The target is a DUF4031 domain-containing protein: MAVYVDDMRAPYGRMVMCHMLADTDQELHAMAARIGVARRWHQKAGTPHSHYDICLSKRMKAVAAGAVEIGRPDVAALIQRKRAATANDGEA

The starting nanobody, numbered sequentially along its chain, is: QLQLVESGGGLVQAGGSMRLSCAASGSQSNYTMGWHRQAPGKQRELVAAIDGDVTYYDDSVKGRFTISRDNTKNTVYLQMNSLKVEDTAVYYCARYEDDPSGLVYWGQGTQVTVSS

Co-folded model of the target and the binder:
Amino acid sequence: MAVYVDDMRAPYGRMVMCHMLADTDQELHAMAARIGVARRWHQKAGTPHSHYDICLSKRMKAVAAGAVEIGRPDVAALIQRKRAATANDGEA
Amino acid sequence: QLQLVESGGGLVQAGGSMRLSCAASGSQSNYTMGWHRQAPGKQRELVAAIDGDVTYYDDSVKGRFTISRDNTKNTVYLQMNSLKVEDTAVYYCARYEDDPSGLVYWGQGTQVTVSS
Repeated sequence: MAVYVDDMRAPYGRMVMCHMLADTDQELHAMAARIGVARRWHQKAGTPHSHYDICLSKRMKAVAAGAVEIGRPDVAALIQRKRAATANDGEA
Repeated sequence: QLQLVESGGGLVQAGGSMRLSCAASGSQSNYTMGWHRQAPGKQRELVAAIDGDVTYYDDSVKGRFTISRDNTKNTVYLQMNSLKVEDTAVYYCARYEDDPSGLVYWGQGTQVTVSS
């Protein structure tokens, strides 16, 4: 039950952004609403790679609201956990 | 109008310390503020940012640089310790807009030169 932000290394034009991910899309959208990021920034909905691209100021607000800062290995581990969780939901 | 004025740059020996200041013409307490740097032949890169109690540092400066702010003076500081030759750059104060347009208000910059 957590929201995560990675490093400011994702290029967007002349800017650099980061990814915001979560254990579930519900948590992800709740944080996006809380920090004021519009749904159009949501990418790869419904997949383990579901995320928002966010700018620096929004990243700062997400961390203030409890988002966990993570690096590239942690992002990979998160995606694998979400992939496994999706498979197990189908068995309940 | 917003004005950002950097000061505190200069020449320093490797291993030394320096503090940069960025004075704003008005209150910036509700904004993310930060520092970028640009070395010769390189692109401008984010060094550190502060918003309220939250800070962000590039990996290359973690443990050596500290960003802080004094809202009563409308001033943001960058304390730079254990300086290396590769820290040589023009350092720019920045205020970031709270939207994805990426609009950034820049200061004029202050030169930091670290000699061996």

All structures and outcomes here are computed, and none comes from a binding measurement.

The first round makes Y56L in CDR2. The binder's Tyr56 hydrogen-bonds to the backbone of target Met8 and rests against Met8, Arg59 and Met60. In this model, the mutation appears to leave the binder far worse at binding. No reliable pose emerges, so the starting design may depend on the ring or its hydrogen bond. It remains the parent, meaning the best design so far.

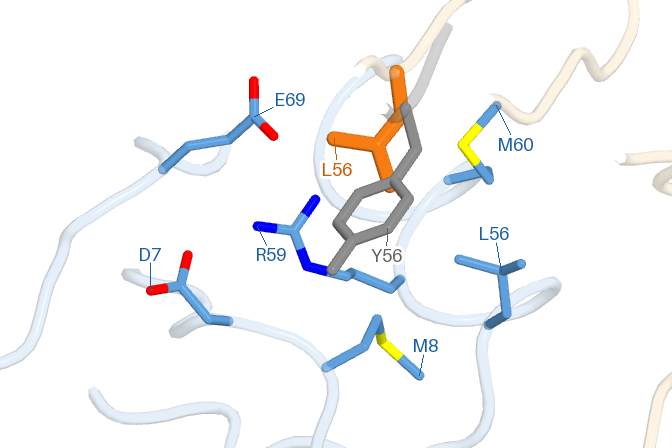
Y56L near target Met8, Arg59 and Met60, with the old side chain gray, the new one orange and target residues blue. The close-ups each come from a single predicted structure, whose polar contacts are dashed; only those that persist from model to model count as bonds in the text.

Round 2 makes Y96P in CDR3, where the tyrosine lies against target Leu56. With the parent as the baseline, predicted affinity falls steeply. The complex cannot be placed with confidence. Proline removes both the ring and a backbone NH, and may distort the base of the loop.

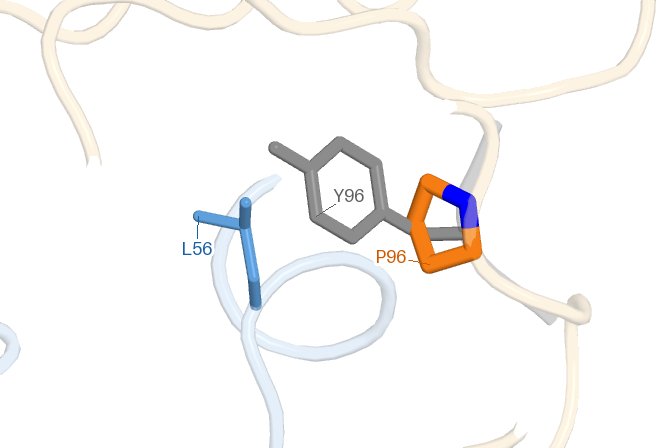
Y96P laid onto the parent's pose, beside target Leu56.

Round 3 tries D99Y, at a CDR3 aspartate that only grazes target Cys55 and Ser57. Checked in silico, it looks like a major downgrade. There is no dependable pose to interpret, though the loop may lack room for a ring here.

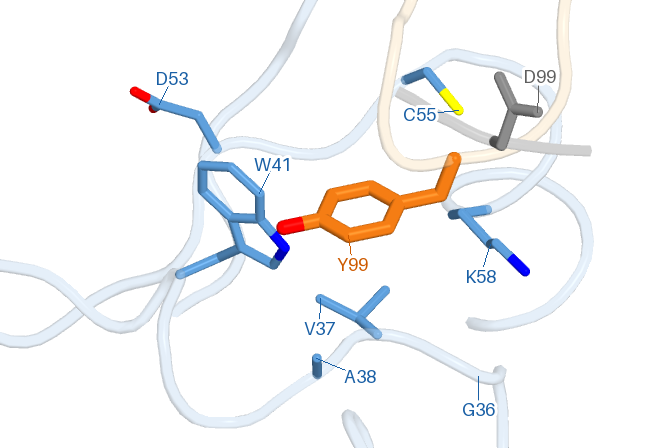
D99Y with target Val37, Trp41, Cys55 and Lys58.

Round 4 makes D51Y in CDR2, where the aspartate sits against target Met60. The modelled binder appears better at binding, and becomes the parent. Tyr51 keeps Met60 and reaches target Lys61 and Ala64. Among other shifts, binder Ala49 gains target Met60 and binder Asp98 forms a salt bridge with Lys61. A broad ring probably covers this largely nonpolar helix surface better than a carboxylate, which is costly to remove from water.

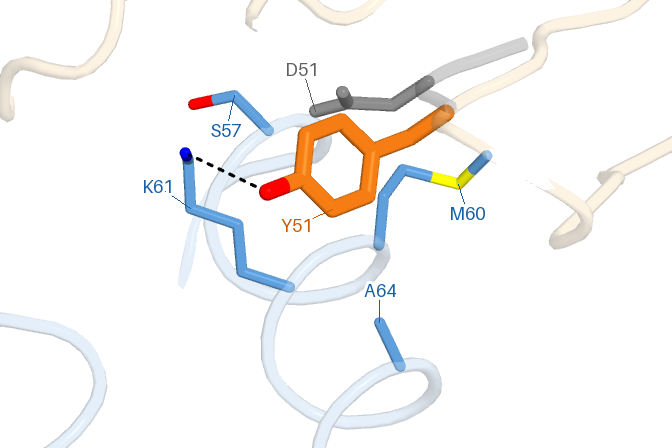
D51Y with target Ser57, Met60, Lys61 and Ala64.

Round 5 tests T55N, at a CDR2 threonine that brushes target Met60 and Glu69. Predicted affinity stays at the parent's level. Asparagine is just as peripheral, which suggests neither side chain contributes much, and Thr55 stays.

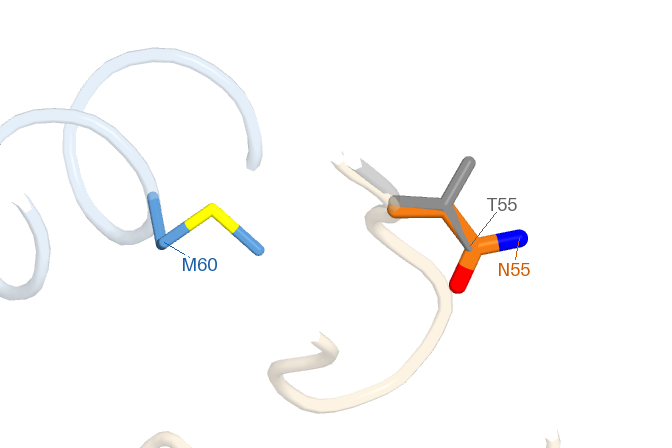
T55N beside target Met60.

In round 6, Y51F removes the hydroxyl from the ring covering target Met60, Lys61 and Ala64. In silico, it looks like a wash. Phenylalanine meets the same residues, so the ring seems to do the work. The parent keeps tyrosine.

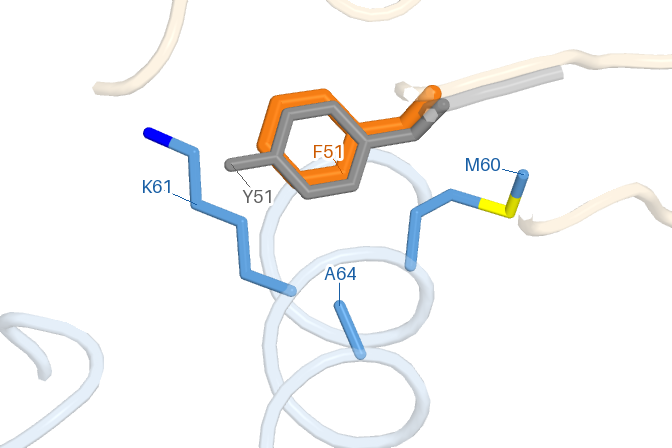
Y51F with target Met60, Lys61 and Ala64.

Round 7 makes T32M in CDR1, where the threonine touches target Ser57. In this model, the binder comes out far worse at binding. Met32 adds target Leu56 and Met60, but binder Ala49 loses target Leu56 and binder Asp98 loses its packing against target Lys58. The longer side chain may gain its contacts by crowding its neighbors.

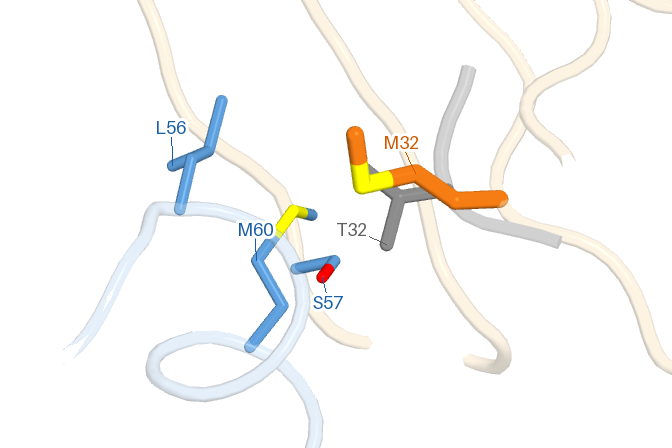
T32M with target Leu56, Ser57 and Met60.

Round 8 tries A49T, at a CDR2 alanine tucked against target Leu56 and Met60. Relative to the parent, it lowers computed affinity. Threonine touches the same pair, while binder Tyr56 loses target Leu56. A branched, polar side chain probably fits this snug hydrophobic spot less well than a methyl group.

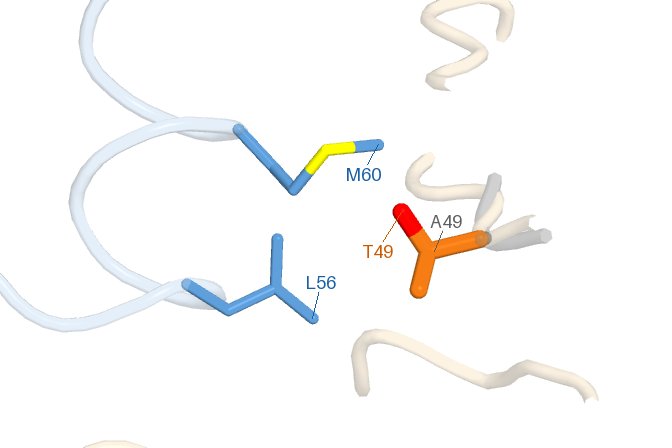
A49T with target Leu56 and Met60.

In round 9, Y96K replaces the CDR3 ring that leans on target Leu56. Checked in silico, it looks like a severe downgrade. No trustworthy pose results. A flexible, charged side chain is plausibly a poor substitute for a flat ring beside a leucine.

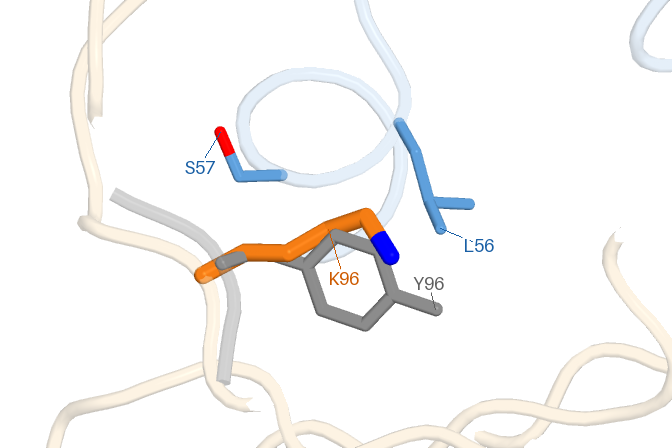
Y96K laid onto the parent's pose, with target Leu56 and Ser57.

Round 10 makes Y56N. Binder Tyr56 now contacts target Met8, Leu56, Arg59 and Met60, and still hydrogen-bonds to the Met8 backbone. The modelled binder appears no better or worse at binding, and the parent stands. Asn56 retains only Met60, so the contacts do not explain the tie. Perhaps Tyr51 has made the others less necessary.

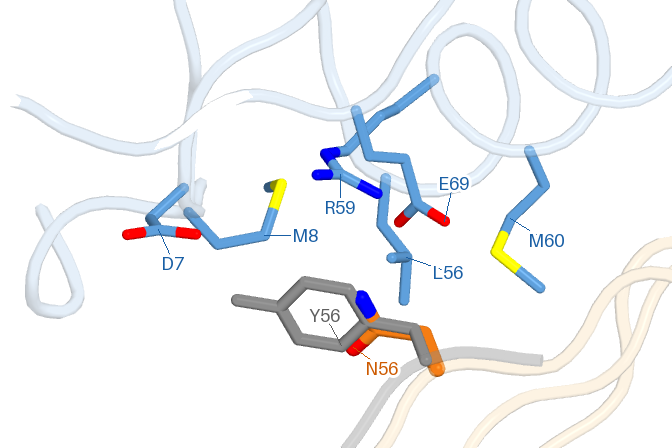
Y56N with target Met8, Leu56, Arg59 and Met60.

Round 11 tests Y51M, exchanging the ring on target Met60, Lys61 and Ala64 for a flexible chain. Against the parent, predicted affinity drops sharply. Met51 trades Ala64 for target Ser57 and the pose moves. Despite new contacts elsewhere, binder Val54 loses target Val63 and binder Tyr56 loses its hydrogen bond. Position 51 seems to need a ring's shape as well as hydrophobicity.

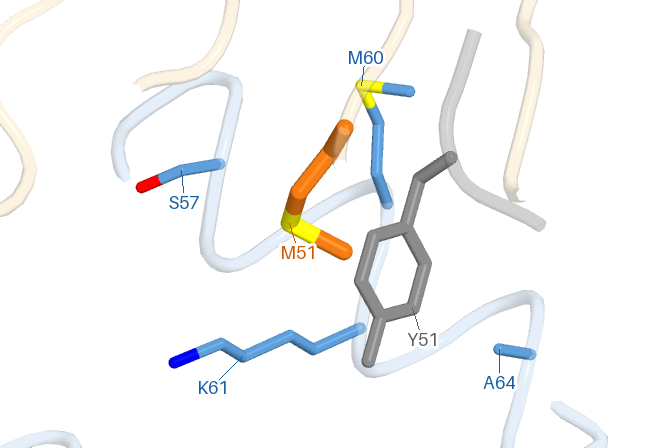
Y51M with target Ser57, Met60, Lys61 and Ala64.

Round 12 makes P100N in CDR3, where the parent's proline only skims target Met15 and Arg40. In silico, it looks like an upgrade, and it is carried forward. Asn100 settles among target Val37, Trp41, Ile54 and Lys58 and hydrogen-bonds to the backbone of target Asp53 and Cys55. An amide can both donate and accept hydrogen bonds, which likely suits this exposed backbone and outweighs binder Asp98's lost bond to target Ser57.

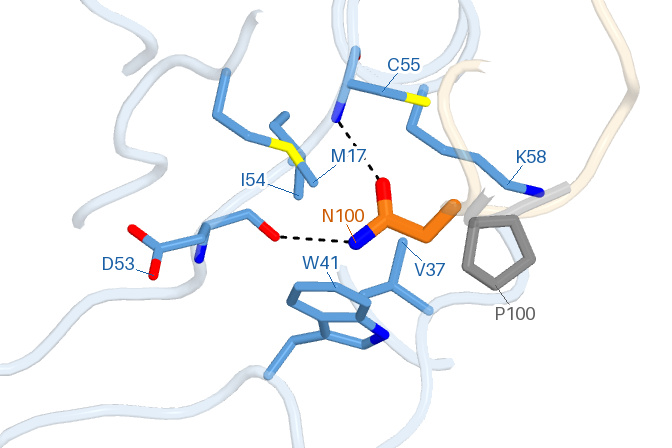
P100N with target Val37, Trp41, Asp53, Ile54, Cys55 and Lys58.

Round 13 repeats Y56L on the new parent, whose tyrosine still bonds to target Met8 and touches target Leu56, Arg59 and Met60. In this model, binding appears about the same, and the mutation is not adopted. The leucine contacts only Met60. The contrast with the first round suggests that Tyr51 and Asn100 now anchor the binder well enough to spare this tyrosine.

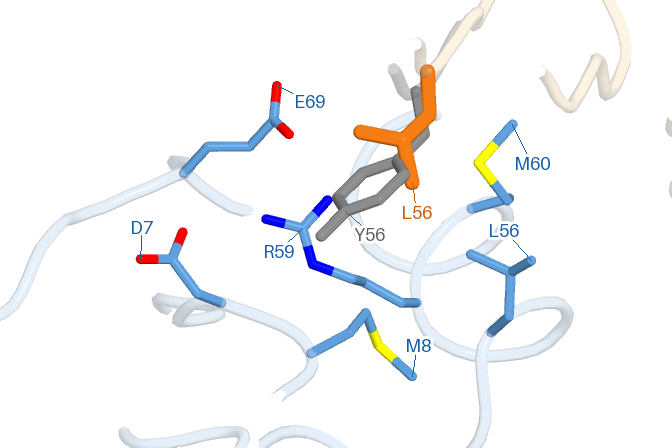
Y56L with target Met8, Leu56, Arg59 and Met60.

Round 14 tries Y96H, shrinking the ring next to target Leu56. Computed affinity holds at baseline, so the parent is unchanged. Histidine makes only glancing contact with target Leu56 and Ser57. An aromatic ring may matter here mainly for supporting CDR3, although proline and lysine were tested on earlier parents.

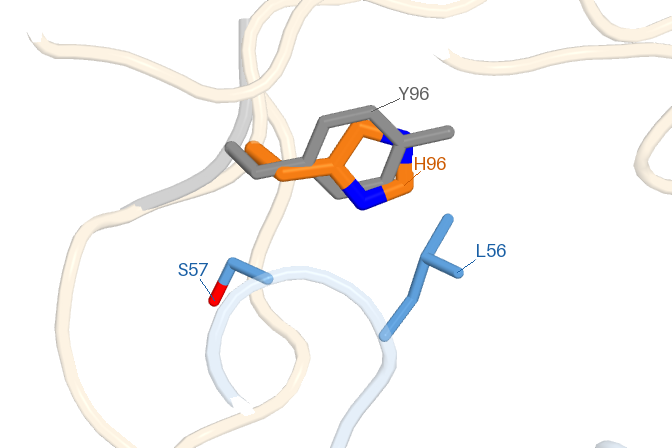
Y96H with target Leu56 and Ser57.

Round 15 combines Y51F, D53G and N100D. Binder Tyr51 covers target Met60, Lys61 and Ala64, binder Asp53 has no stable contact, and Asn100 bonds to the backbone of target Asp53 and Cys55. Checked in silico, the set looks like a downgrade. Phe51 keeps its contacts and Gly53 gains none. Asp100 gives up asparagine's bonds for hydrogen bonds to target Trp41 and the Ala38 backbone, plus a salt bridge with target Arg40. Aspartate's inability to donate hydrogen bonds could be the cause, but so could a looser CDR2 from glycine.

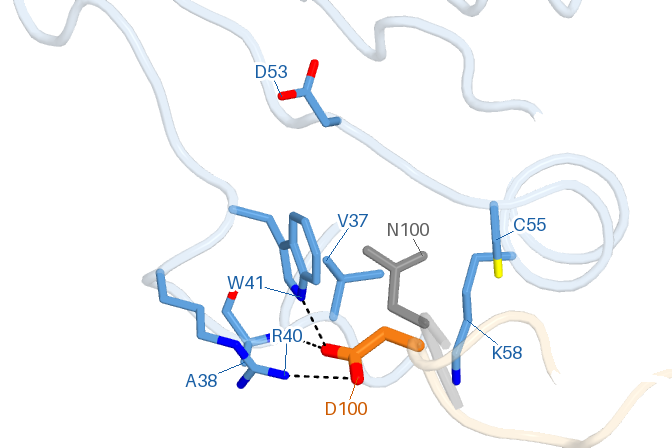
N100D with target Ala38, Arg40, Trp41, Asp53 and Cys55.

Round 16 combines Y56L, Y96H and S101Y. Binder Tyr56 spans target Met8, Leu56, Arg59 and Met60, Tyr96 meets target Leu56, and Ser101 in CDR3 has no lasting contact. The modelled binder appears better at binding, and all three mutations enter the parent. Binder Leu56 keeps Met60, and His96 keeps target Leu56. Tyr101 hydrogen-bonds to target Arg40 and lies against Trp41, while the backbone of binder Asp99 bonds to target Ser57. The first two mutations are each neutral alone, so the new ring is a plausible source of the gain, but no variant isolates it.

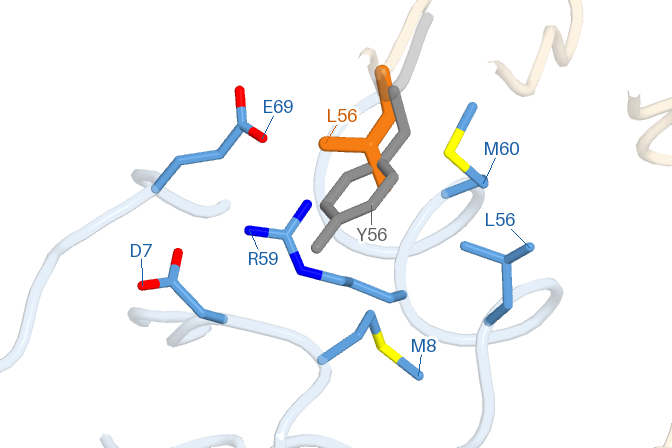
Y56L with target Asp7, Met8, Arg59 and Met60.

Round 17 returns to Y51F, with the tyrosine still on target Met60, Lys61 and Ala64. Predicted affinity matches the parent's, and Tyr51 stays. Phenylalanine preserves those contacts, and binder Asp59 gains a salt bridge with target Arg9. The hydroxyl again seems dispensable.

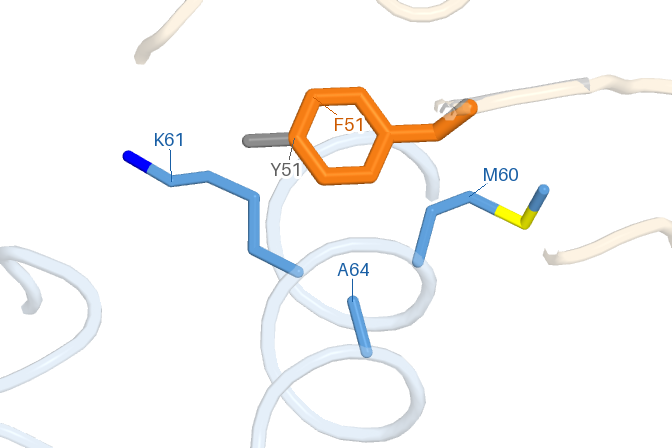
Y51F beside target Met60, Lys61 and Ala64.

Round 18 combines Y51W, V54S and Y101S. Binder Tyr51 covers target Met60, Lys61 and Ala64, Val54 meets target Met60, Val63 and Ala64, and Tyr101 engages target Arg40 and Trp41. In silico, this looks like a large downgrade. Trp51 misses Ala64, both serines scarcely reach the target, and binder Asp98 loses its salt bridges. Lost nonpolar packing in both loops is a likely reason, though the cost cannot be divided among the mutations.

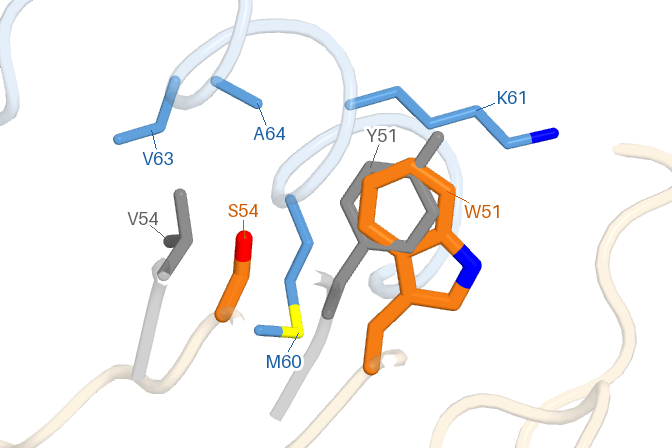
Y51W and V54S with target Met60, Lys61, Val63 and Ala64.

The best design overall comes from round 16 and carries D51Y, Y56L, Y96H, P100N and S101Y. It is predicted to bind far better than the start, with a confidently modelled interface.

Its sequence is: QLQLVESGGGLVQAGGSMRLSCAASGSQSNYTMGWHRQAPGKQRELVAAIYGDVTLYDDSVKGRFTISRDNTKNTVYLQMNSLKVEDTAVYYCARHEDDNYGLVYWGQGTQVTVSS

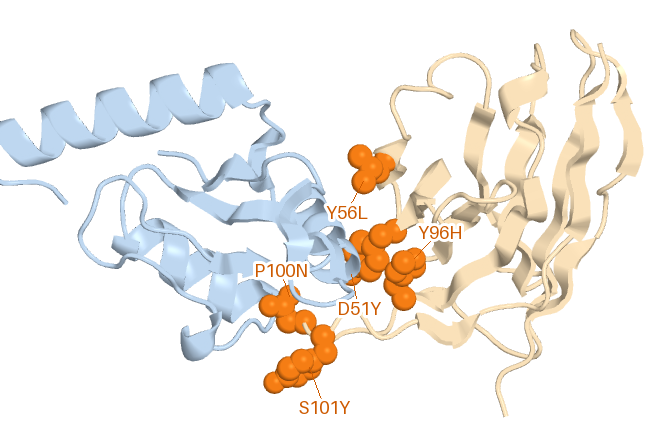
The whole final complex, with the target pale blue, the binder pale orange and side chains that differ from the start as orange spheres.

The predictions favor a binder that covers the target helix from Leu56 to Ala64 and extends CDR3 toward target Trp41. On the helix, they favor tyrosine or phenylalanine at binder position 51 and small residues at 32 and 49. Binder Val54 adds nonpolar contact and Asp98 pairs with target Lys58 and Lys61, though neither is tested alone. In CDR3, they favor asparagine at 100 to bond with the target backbone, an aromatic ring at 96, and probably tyrosine at 101 against target Arg40 and Trp41. Binder position 56 tolerates smaller side chains in the improved parents, although leucine is very costly in the starting design.

The same predictions argue against methionine at binder position 32 or 51, threonine at 49, proline or lysine at 96, and tyrosine at 99. D53G, N100D, Y51W and V54S deserve caution, but they appear only in combinations, so their individual effects are unknown.